Seventeen mutants of a mini-protein built to grip a mussel lectin domain

The target is a C-type lectin domain-containing protein from the mussel Dreissena polymorpha, and the stretch used here may be only one domain of it. The binder is a minibinder of 63 residues, with two short helices and four strands.

Target sequence: MPYLEMSSRSAKGLPSCALLCSDDCWYLKYEDDGSGSGTCDLYKLRDTRDTNLKFVNISNTYKKVEPSARKYIGITRIYSWQVAQDNCERFGGKLAAAETTSQLNAIRAIPVSQWLWLGARRNESGWFWLSGVAMDTTPAYNAEGGCLYLYEGNKIDAGCEGGHYSVCELQF

Starting design: MYRFVPLTDSIKDIPKSLIKDDGDDELELYIVIPSQSDEIVDLISIRIDSSGKVSAEFRVIIR

In silico complex, binder last:
Amino acid sequence: MPYLEMSSRSAKGLPSCALLCSDDCWYLKYEDDGSGSGTCDLYKLRDTRDTNLKFVNISNTYKKVEPSARKYIGITRIYSWQVAQDNCERFGGKLAAAETTSQLNAIRAIPVSQWLWLGARRNESGWFWLSGVAMDTTPAYNAEGGCLYLYEGNKIDAGCEGGHYSVCELQF
Amino acid sequence: MYRFVPLTDSIKDIPKSLIKDDGDDELELYIVIPSQSDEIVDLISIRIDSSGKVSAEFRVIIR
């Protein structure tokens, strides 16, 4: 069972604490003691699983992310496809692509795994994500469709004026 | 090329226009931040009540 194990060390500032957070370290907390040093708490993945860990106090707590990391926002209010896309743009993103296992796994962490508008449209040439990349899988054709939603891992061709929840993707 | 971002940054970008649309209804938002390993996922559950009050819960899901 994976879990986050905390260890604590002294460090001469946040950058020094960050350097100690290597390989299997995914979070750090740094608390300056006022002397030019501070407490560097390192949170490391261990080989135990099946636990939701809740951070009670996230002050001075940092997550290690790669530069290409994406953030997903599940919105549990019913909108048409275009309104859902407009909402995502207000967050600074777009309706999410759900092509890769990694993307699908991230979206699945949203506890409402039903009726999520996705960022894809159909044209004469087929289905395309909003990025312009061709979609690998072709959903069953719906003559009244042209917009895409996710239901229980399946991509469904649907009318764009229908109402669904949605998921946005954003860069950090 | 990893960088470290404050966990508090996860909740900065909720647009007020979504909050204003919530007359009598509550709104729930879920923010998911996967790690490159796919073993670690941040889940932030955000609830906005009918008065516009925002509450958030931060969880780390380890798979």

The starting design lies along the target's strands and pairs with them backbone to backbone. Its first strand runs beside target K63 and V65, its second beside Y72, G74 and T76, and its fourth beside L53. Between these rails, greasy binder side chains cover target residues: F4 sits on A18, L28 and Y62, Y30 on I110 and P111, and V60 on Y27 and F55. Acidic residues face target lysines and arginines, with D42 at K63, E57 at K54 and D22 at R77. These poses, contacts and rankings all come out of structure prediction; nothing here was measured at the bench. Each mutant is compared with the baseline, the best design so far.

The S10I mutant changes one residue in the binder's first helix. It is superior by the score, so I10 joins the baseline. S10 merely came near target K71, while I10 lies close to target K63 and F172, though only lightly. A larger, greasy side chain probably suits the ring of F172 better than a small polar one.

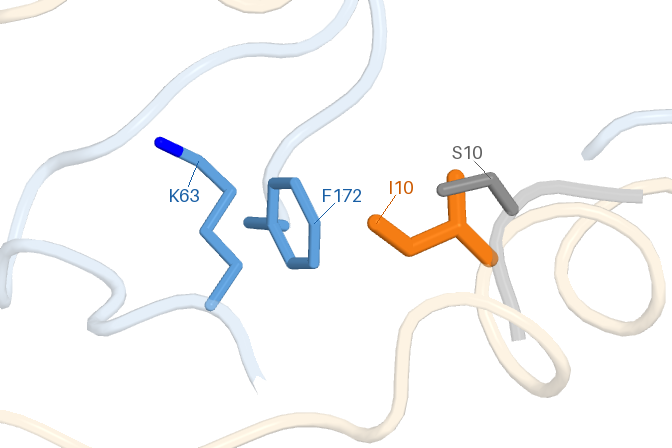
Close-up of S10I, with the old side chain in gray, the new one in orange and target residues K63 and F172 in blue. Dashes in these pictures mark polar contacts in a single prediction; the discussion ignores those that don't recur across predictions.

The V5K/V60P mutant alters the first and fourth strands. It is inferior by the score, and the baseline stands. K5 keeps its backbone pairing with target K63 and its touch on V65. P60 gives up more: V60's contacts with target Y27 and F55 and its backbone pairing with L53 all go, leaving only contact with L45. Binder E57 also loses its salt bridge with K54. Proline is a poor fit for a paired strand, which may be the cause, but the two swaps were not separated.

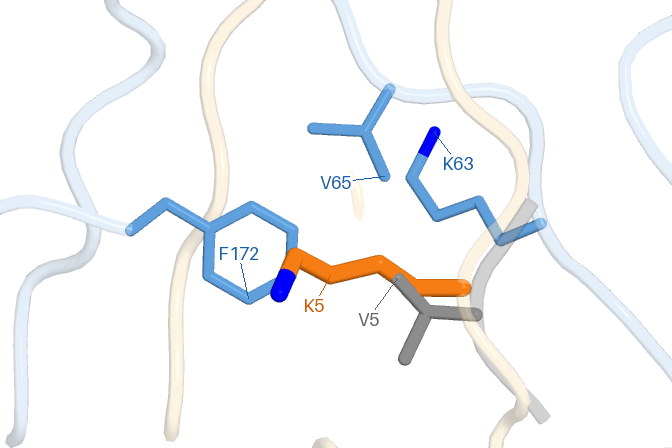
Close-up of V5K, with target residues K63, V65 and F172.

The L29D/L43V mutant changes two leucines, on the second and third strands. It is far inferior by the score and is dropped. L29 rested on target I75. D29 instead forms hydrogen bonds with T76 and a salt bridge with R77, while V43 stays only loosely near A109 and P111. Nearby, E28 loses its backbone pairing with T76. The new polar contacts apparently don't repay the lost greasy ones, though the pair can't be split.

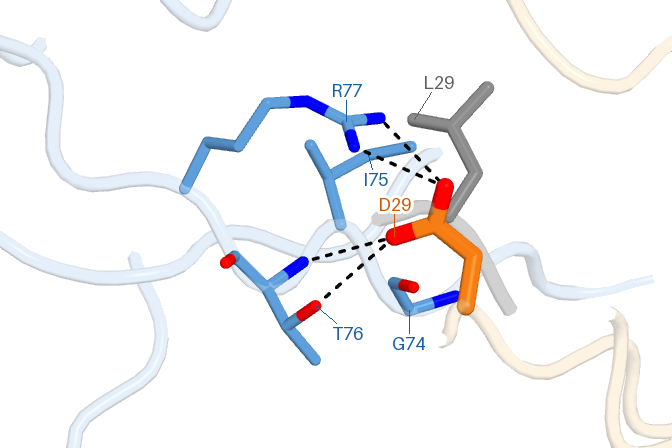
Close-up of L29D, with target residues G74, I75, T76 and R77.

The S35N/Q36N mutant edits the loop before the third strand. It is level with the baseline by the score, so neither swap is kept. N35 gains contact with target W26 and a hydrogen bond to K63. N36 holds on to E66 through its side chain, where Q36 had used its backbone. Elsewhere, binder F58 lets go of F55 and I62 of L45. Gains and losses seem roughly to cancel.

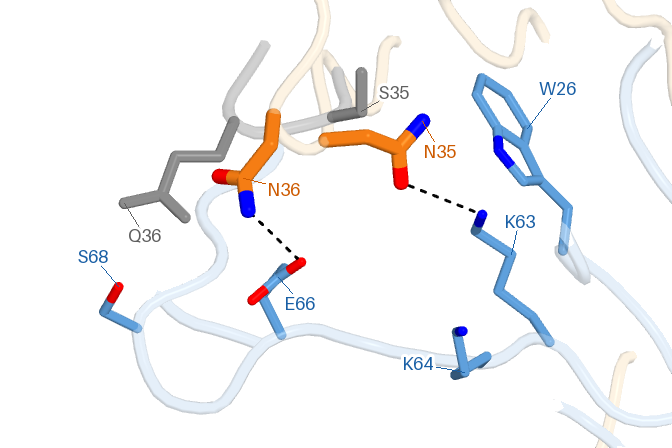
Close-up of S35N and Q36N, with target residues W26, K63, K64, E66 and S68.

The S35D/I40F mutant pairs a loop swap with one on the third strand. It is superior by the score, and both swaps enter the baseline. F40 covers the same target residues as I40, W26 and L45, but with an aromatic ring, which may suit a tryptophan neighbor. D35 is harder to credit, since it puts a negative charge close to target E66, also negative. The trial doesn't show how much each swap contributes.

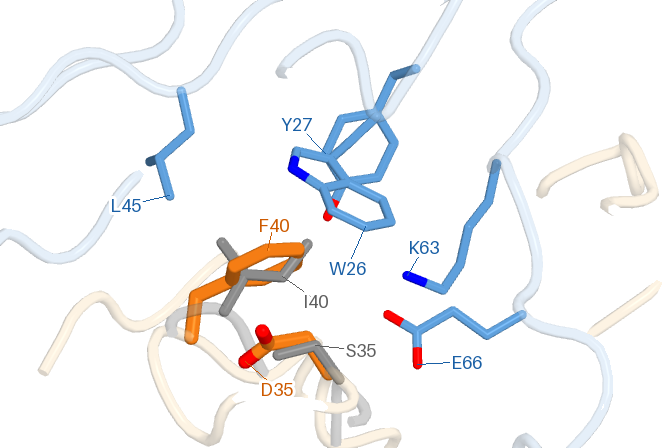
Close-up of S35D and I40F, with target residues W26, Y27, L45, K63 and E66.

The E28I mutant replaces an acid on the second strand with a greasy residue. By the score it is neither superior nor inferior, and E28 stays. Both residues meet target T76 through the backbone alone, and those hydrogen bonds survive the swap. The side chain appears to matter little here.

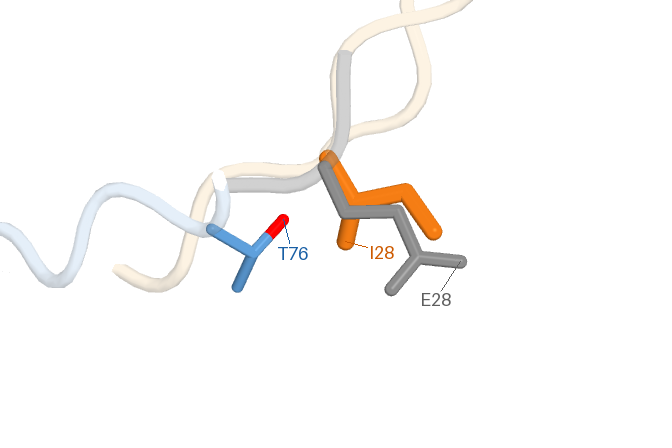
Close-up of E28I, with target residue T76.

The R59E mutant reverses a charge on the fourth strand. It is inferior by the score, and R59 remains. R59 makes a hydrogen bond to target N52 and lies against K54; E59 keeps only the second contact. Further along the strand, binder I62 loses its backbone pairing with T51 and its hold on L45. An acid beside a lysine might look attractive, but here it doesn't seem to make up for the lost contacts.

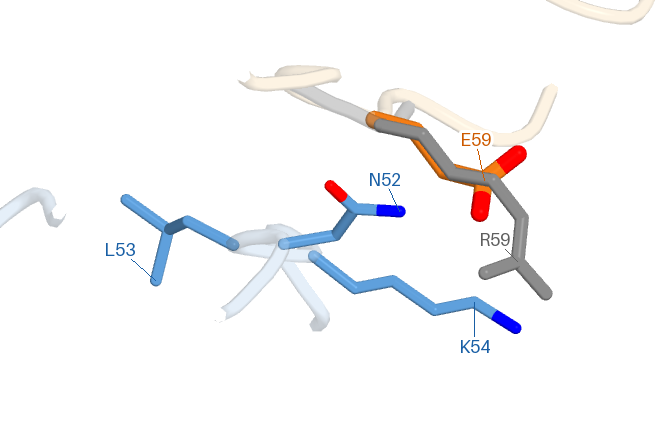
Close-up of R59E, with target residues N52, L53 and K54.

The F4L/V5T mutant trims two neighbors on the first strand. It is inferior by the score and is set aside. L4 still covers target A18, L28, Y62 and K64 but no longer reaches C21. T5 keeps its backbone pairing with K63 and loses V65. Binder V60 also drops its backbone pairing with L53. Both new side chains offer less greasy surface, a likely but unseparated cause.

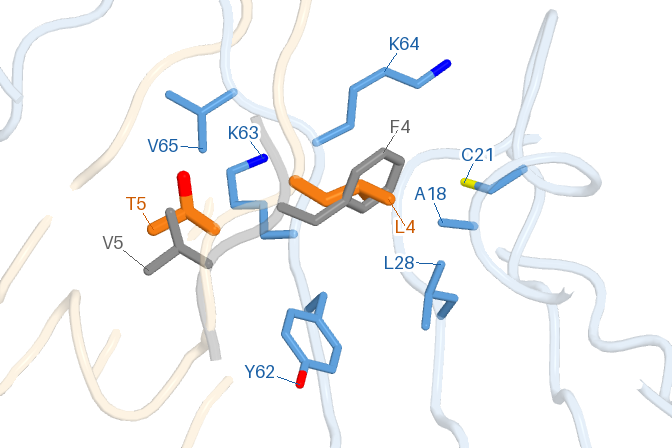
Close-up of F4L and V5T, with target residues A18, C21, L28, Y62, K63, K64 and V65.

The F40N/R59H mutant touches the third and fourth strands. It is inferior by the score, so F40 and R59 stay. N40 is left only near target W26 and loses L45. H59 keeps the hydrogen bond to N52 but not the contact with K54. Binder V60 and D42 both come away from Y27. A small polar residue probably makes a poor partner for W26, though H59 may share the blame.

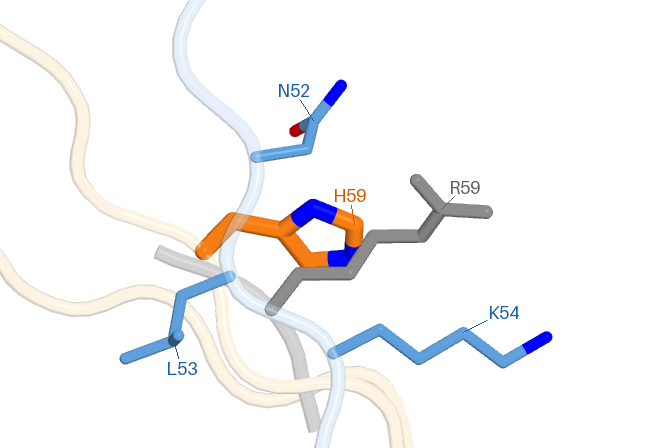
Close-up of R59H, with target residues N52, L53 and K54.

The Y30I mutant removes a ring from the middle of the second strand. It is far inferior by the score, and Y30 stays. I30 keeps the backbone pairing with target G74 and still meets I110 and P111, but contact with T76 and V112 is gone. Because this is a single swap, the loss belongs to position 30. The likeliest reason is that isoleucine is too small to cover what the tyrosine ring covers.

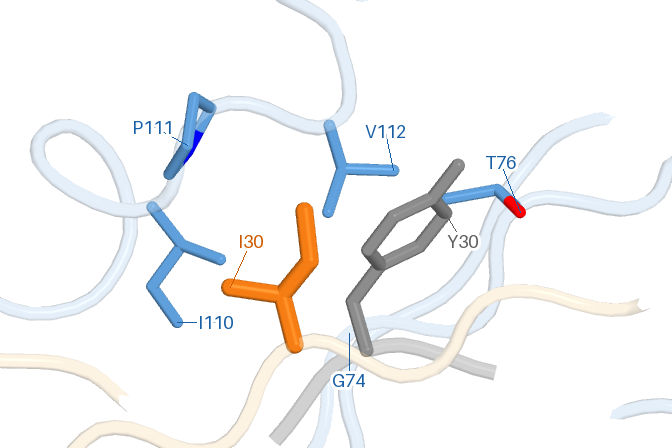
Close-up of Y30I, with target residues G74, T76, I110, P111 and V112.

The D38Q/D42V mutant takes away two acids around the third strand. It is far inferior by the score, and both acids stay. Q38 gains a hydrogen bond to target S102. V42 still touches K63 but loses the salt bridge to it, along with D42's hydrogen bond to Y27. Leaving a lysine without its opposite charge is a plausible cost, and Q38's contacts give no obvious reason for the drop.

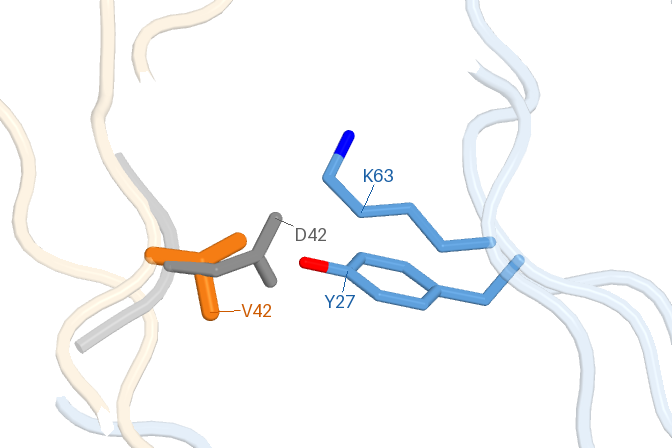
Close-up of D42V, with target residues Y27 and K63.

The D22E mutant lengthens an acid in the second helix by one carbon. It is on a par with the baseline by the score, and D22 is retained. D22 has a salt bridge with target R77 and a hydrogen bond to Y79, whereas E22 has no steady contact with the target. The contacts don't explain why this costs nothing.

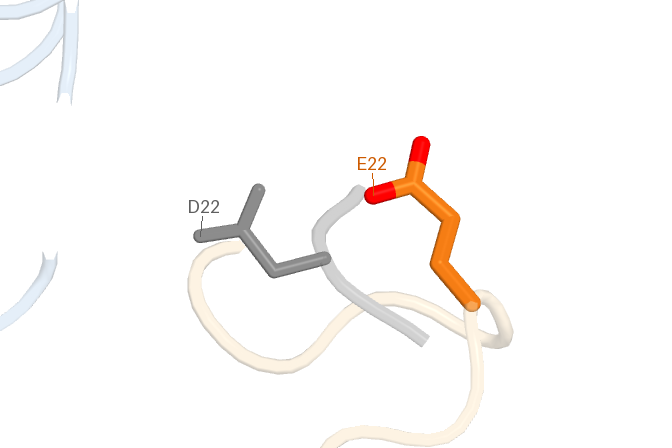
Close-up of D22E, with the old binder laid onto the new pose and no target residue near enough to draw.

The E28D/V41M mutant makes two mild changes, on the second and third strands. It scores about even with the baseline, and neither swap is taken up. D28 keeps both backbone hydrogen bonds to target T76, just as I28 did. M41 comes near N105, A106 and A109 without settling on them. Binder R63 loses its hydrogen bond to the backbone of N105, with no visible penalty.

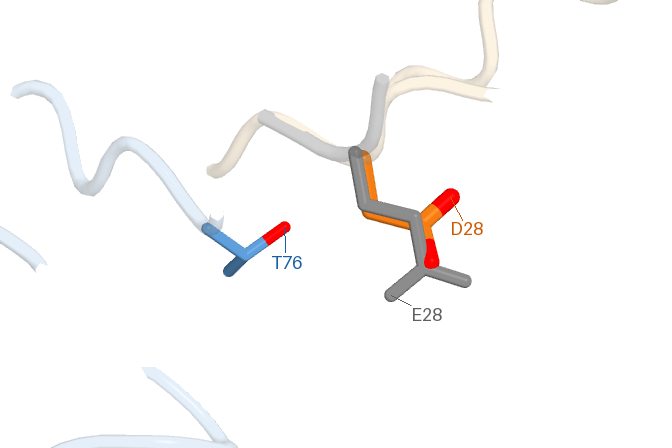
Close-up of E28D, with target residue T76.

The D21E/R59K mutant keeps the charge at both positions. It is inferior by the score, and the baseline is unchanged. E21 preserves the salt bridge with target R90. K59 loses both N52 and K54 and is left merely near L53. Binder V60 also drops F55, and I62 drops L45. Position 59 is the likelier source, which would mean that positive charge alone can't replace arginine there.

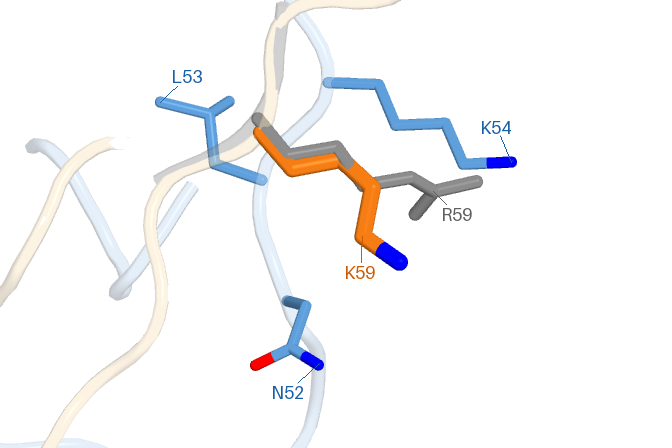
Close-up of R59K, with target residues N52, L53 and K54.

The F40S mutant tests position 40 by itself. It is inferior by the score, and F40 stays. S40 still touches target W26 but loses L45, and binder D42 comes away from Y27. V60 picks up W26, which isn't enough to compensate. Serine is small and polar, so it probably covers this greasy patch poorly.

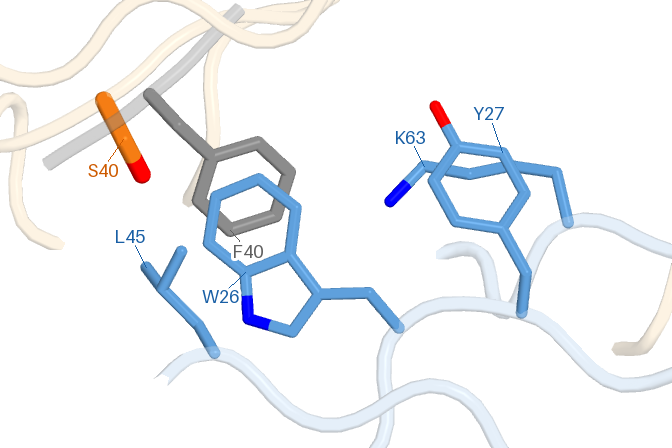
Close-up of F40S, with target residues W26, Y27, L45 and K63.

The F4L/Q36Y mutant combines a first-strand swap with one in the loop. It is inferior by the score, and F4 and Q36 stay. L4 again loses target C21 while holding A18, L28, Y62 and K64. Y36 still lies on E66 but without the backbone hydrogen bond Q36 makes. The smaller side chain at position 4 may be at fault, but Y36 can't be ruled out.

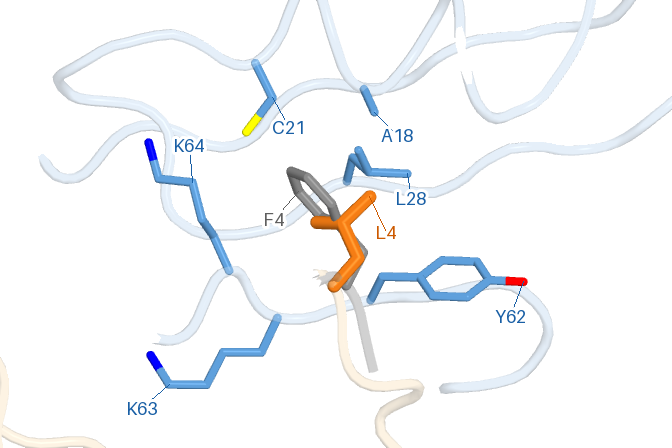
Close-up of F4L, with target residues A18, C21, L28, Y62, K63 and K64.

The V5A/D22T mutant shrinks one side chain and removes a charge. It is inferior by the score, and the baseline holds. A5 keeps its backbone pairing with target K63 but loses V65. T22 only comes near R77, without the salt bridge. Since D22E lost its contacts at no cost, the small alanine is the stronger suspect, though threonine is a different change from glutamate.

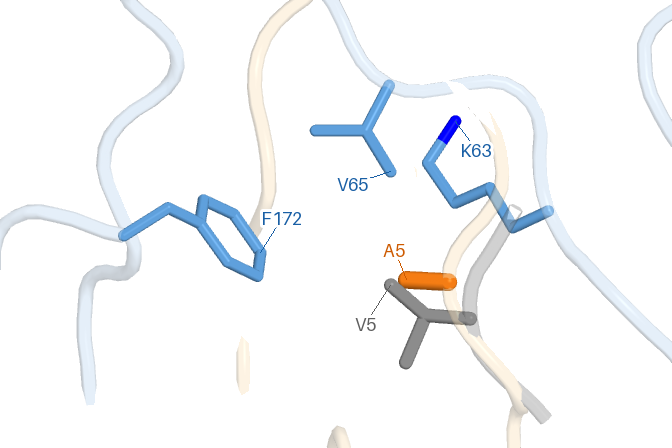
Close-up of V5A, with target residues K63, V65 and F172.

The best design is therefore the start plus three swaps, S10I, S35D and I40F. It is far superior to the start by the score, with a confidently predicted interface.

Final design: MYRFVPLTDIIKDIPKSLIKDDGDDELELYIVIPDQSDEFVDLISIRIDSSGKVSAEFRVIIR

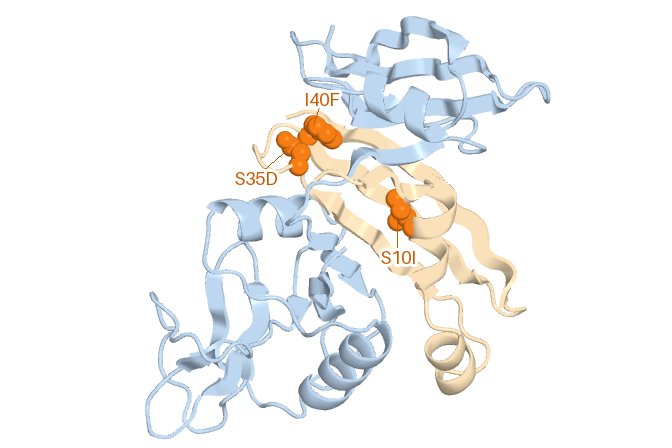
The whole final complex, with the target in pale blue, the binder in pale orange and the side chains that differ from the start as orange spheres.

What does this target want from a binder? The predictions favor strands that pair with its own and greasy side chains that fill the space between. The clearest case is position 30, which wants the tyrosine ring against I110, P111 and V112; even isoleucine falls far short. Position 40 wants a broad greasy side chain on W26 and L45, and serine alone is enough to spoil it. Phenylalanine arrived there together with D35, so its edge over isoleucine is likely but unproven. Position 10 favors isoleucine over serine, near F172.

Position 59 wants arginine, reaching N52 and K54. Glutamate fails there alone, and histidine and lysine sit in inferior pairs. Other lessons rest on paired swaps and are less certain: keep phenylalanine at 4, valine at 5, leucine at 29 and an acid at 42 facing K63, and avoid proline at 60, where the strand pairs with L53.

Some positions look forgiving. Position 28 works through its backbone and accepts varied side chains, and position 22 tolerates glutamate. D35, close to the like-charged E66, remains an open question and would be worth testing alone. Above all, the predictions advise against trading greasy cover for small or polar side chains at the strand positions that touch the target, even when the newcomer finds a hydrogen bond of its own.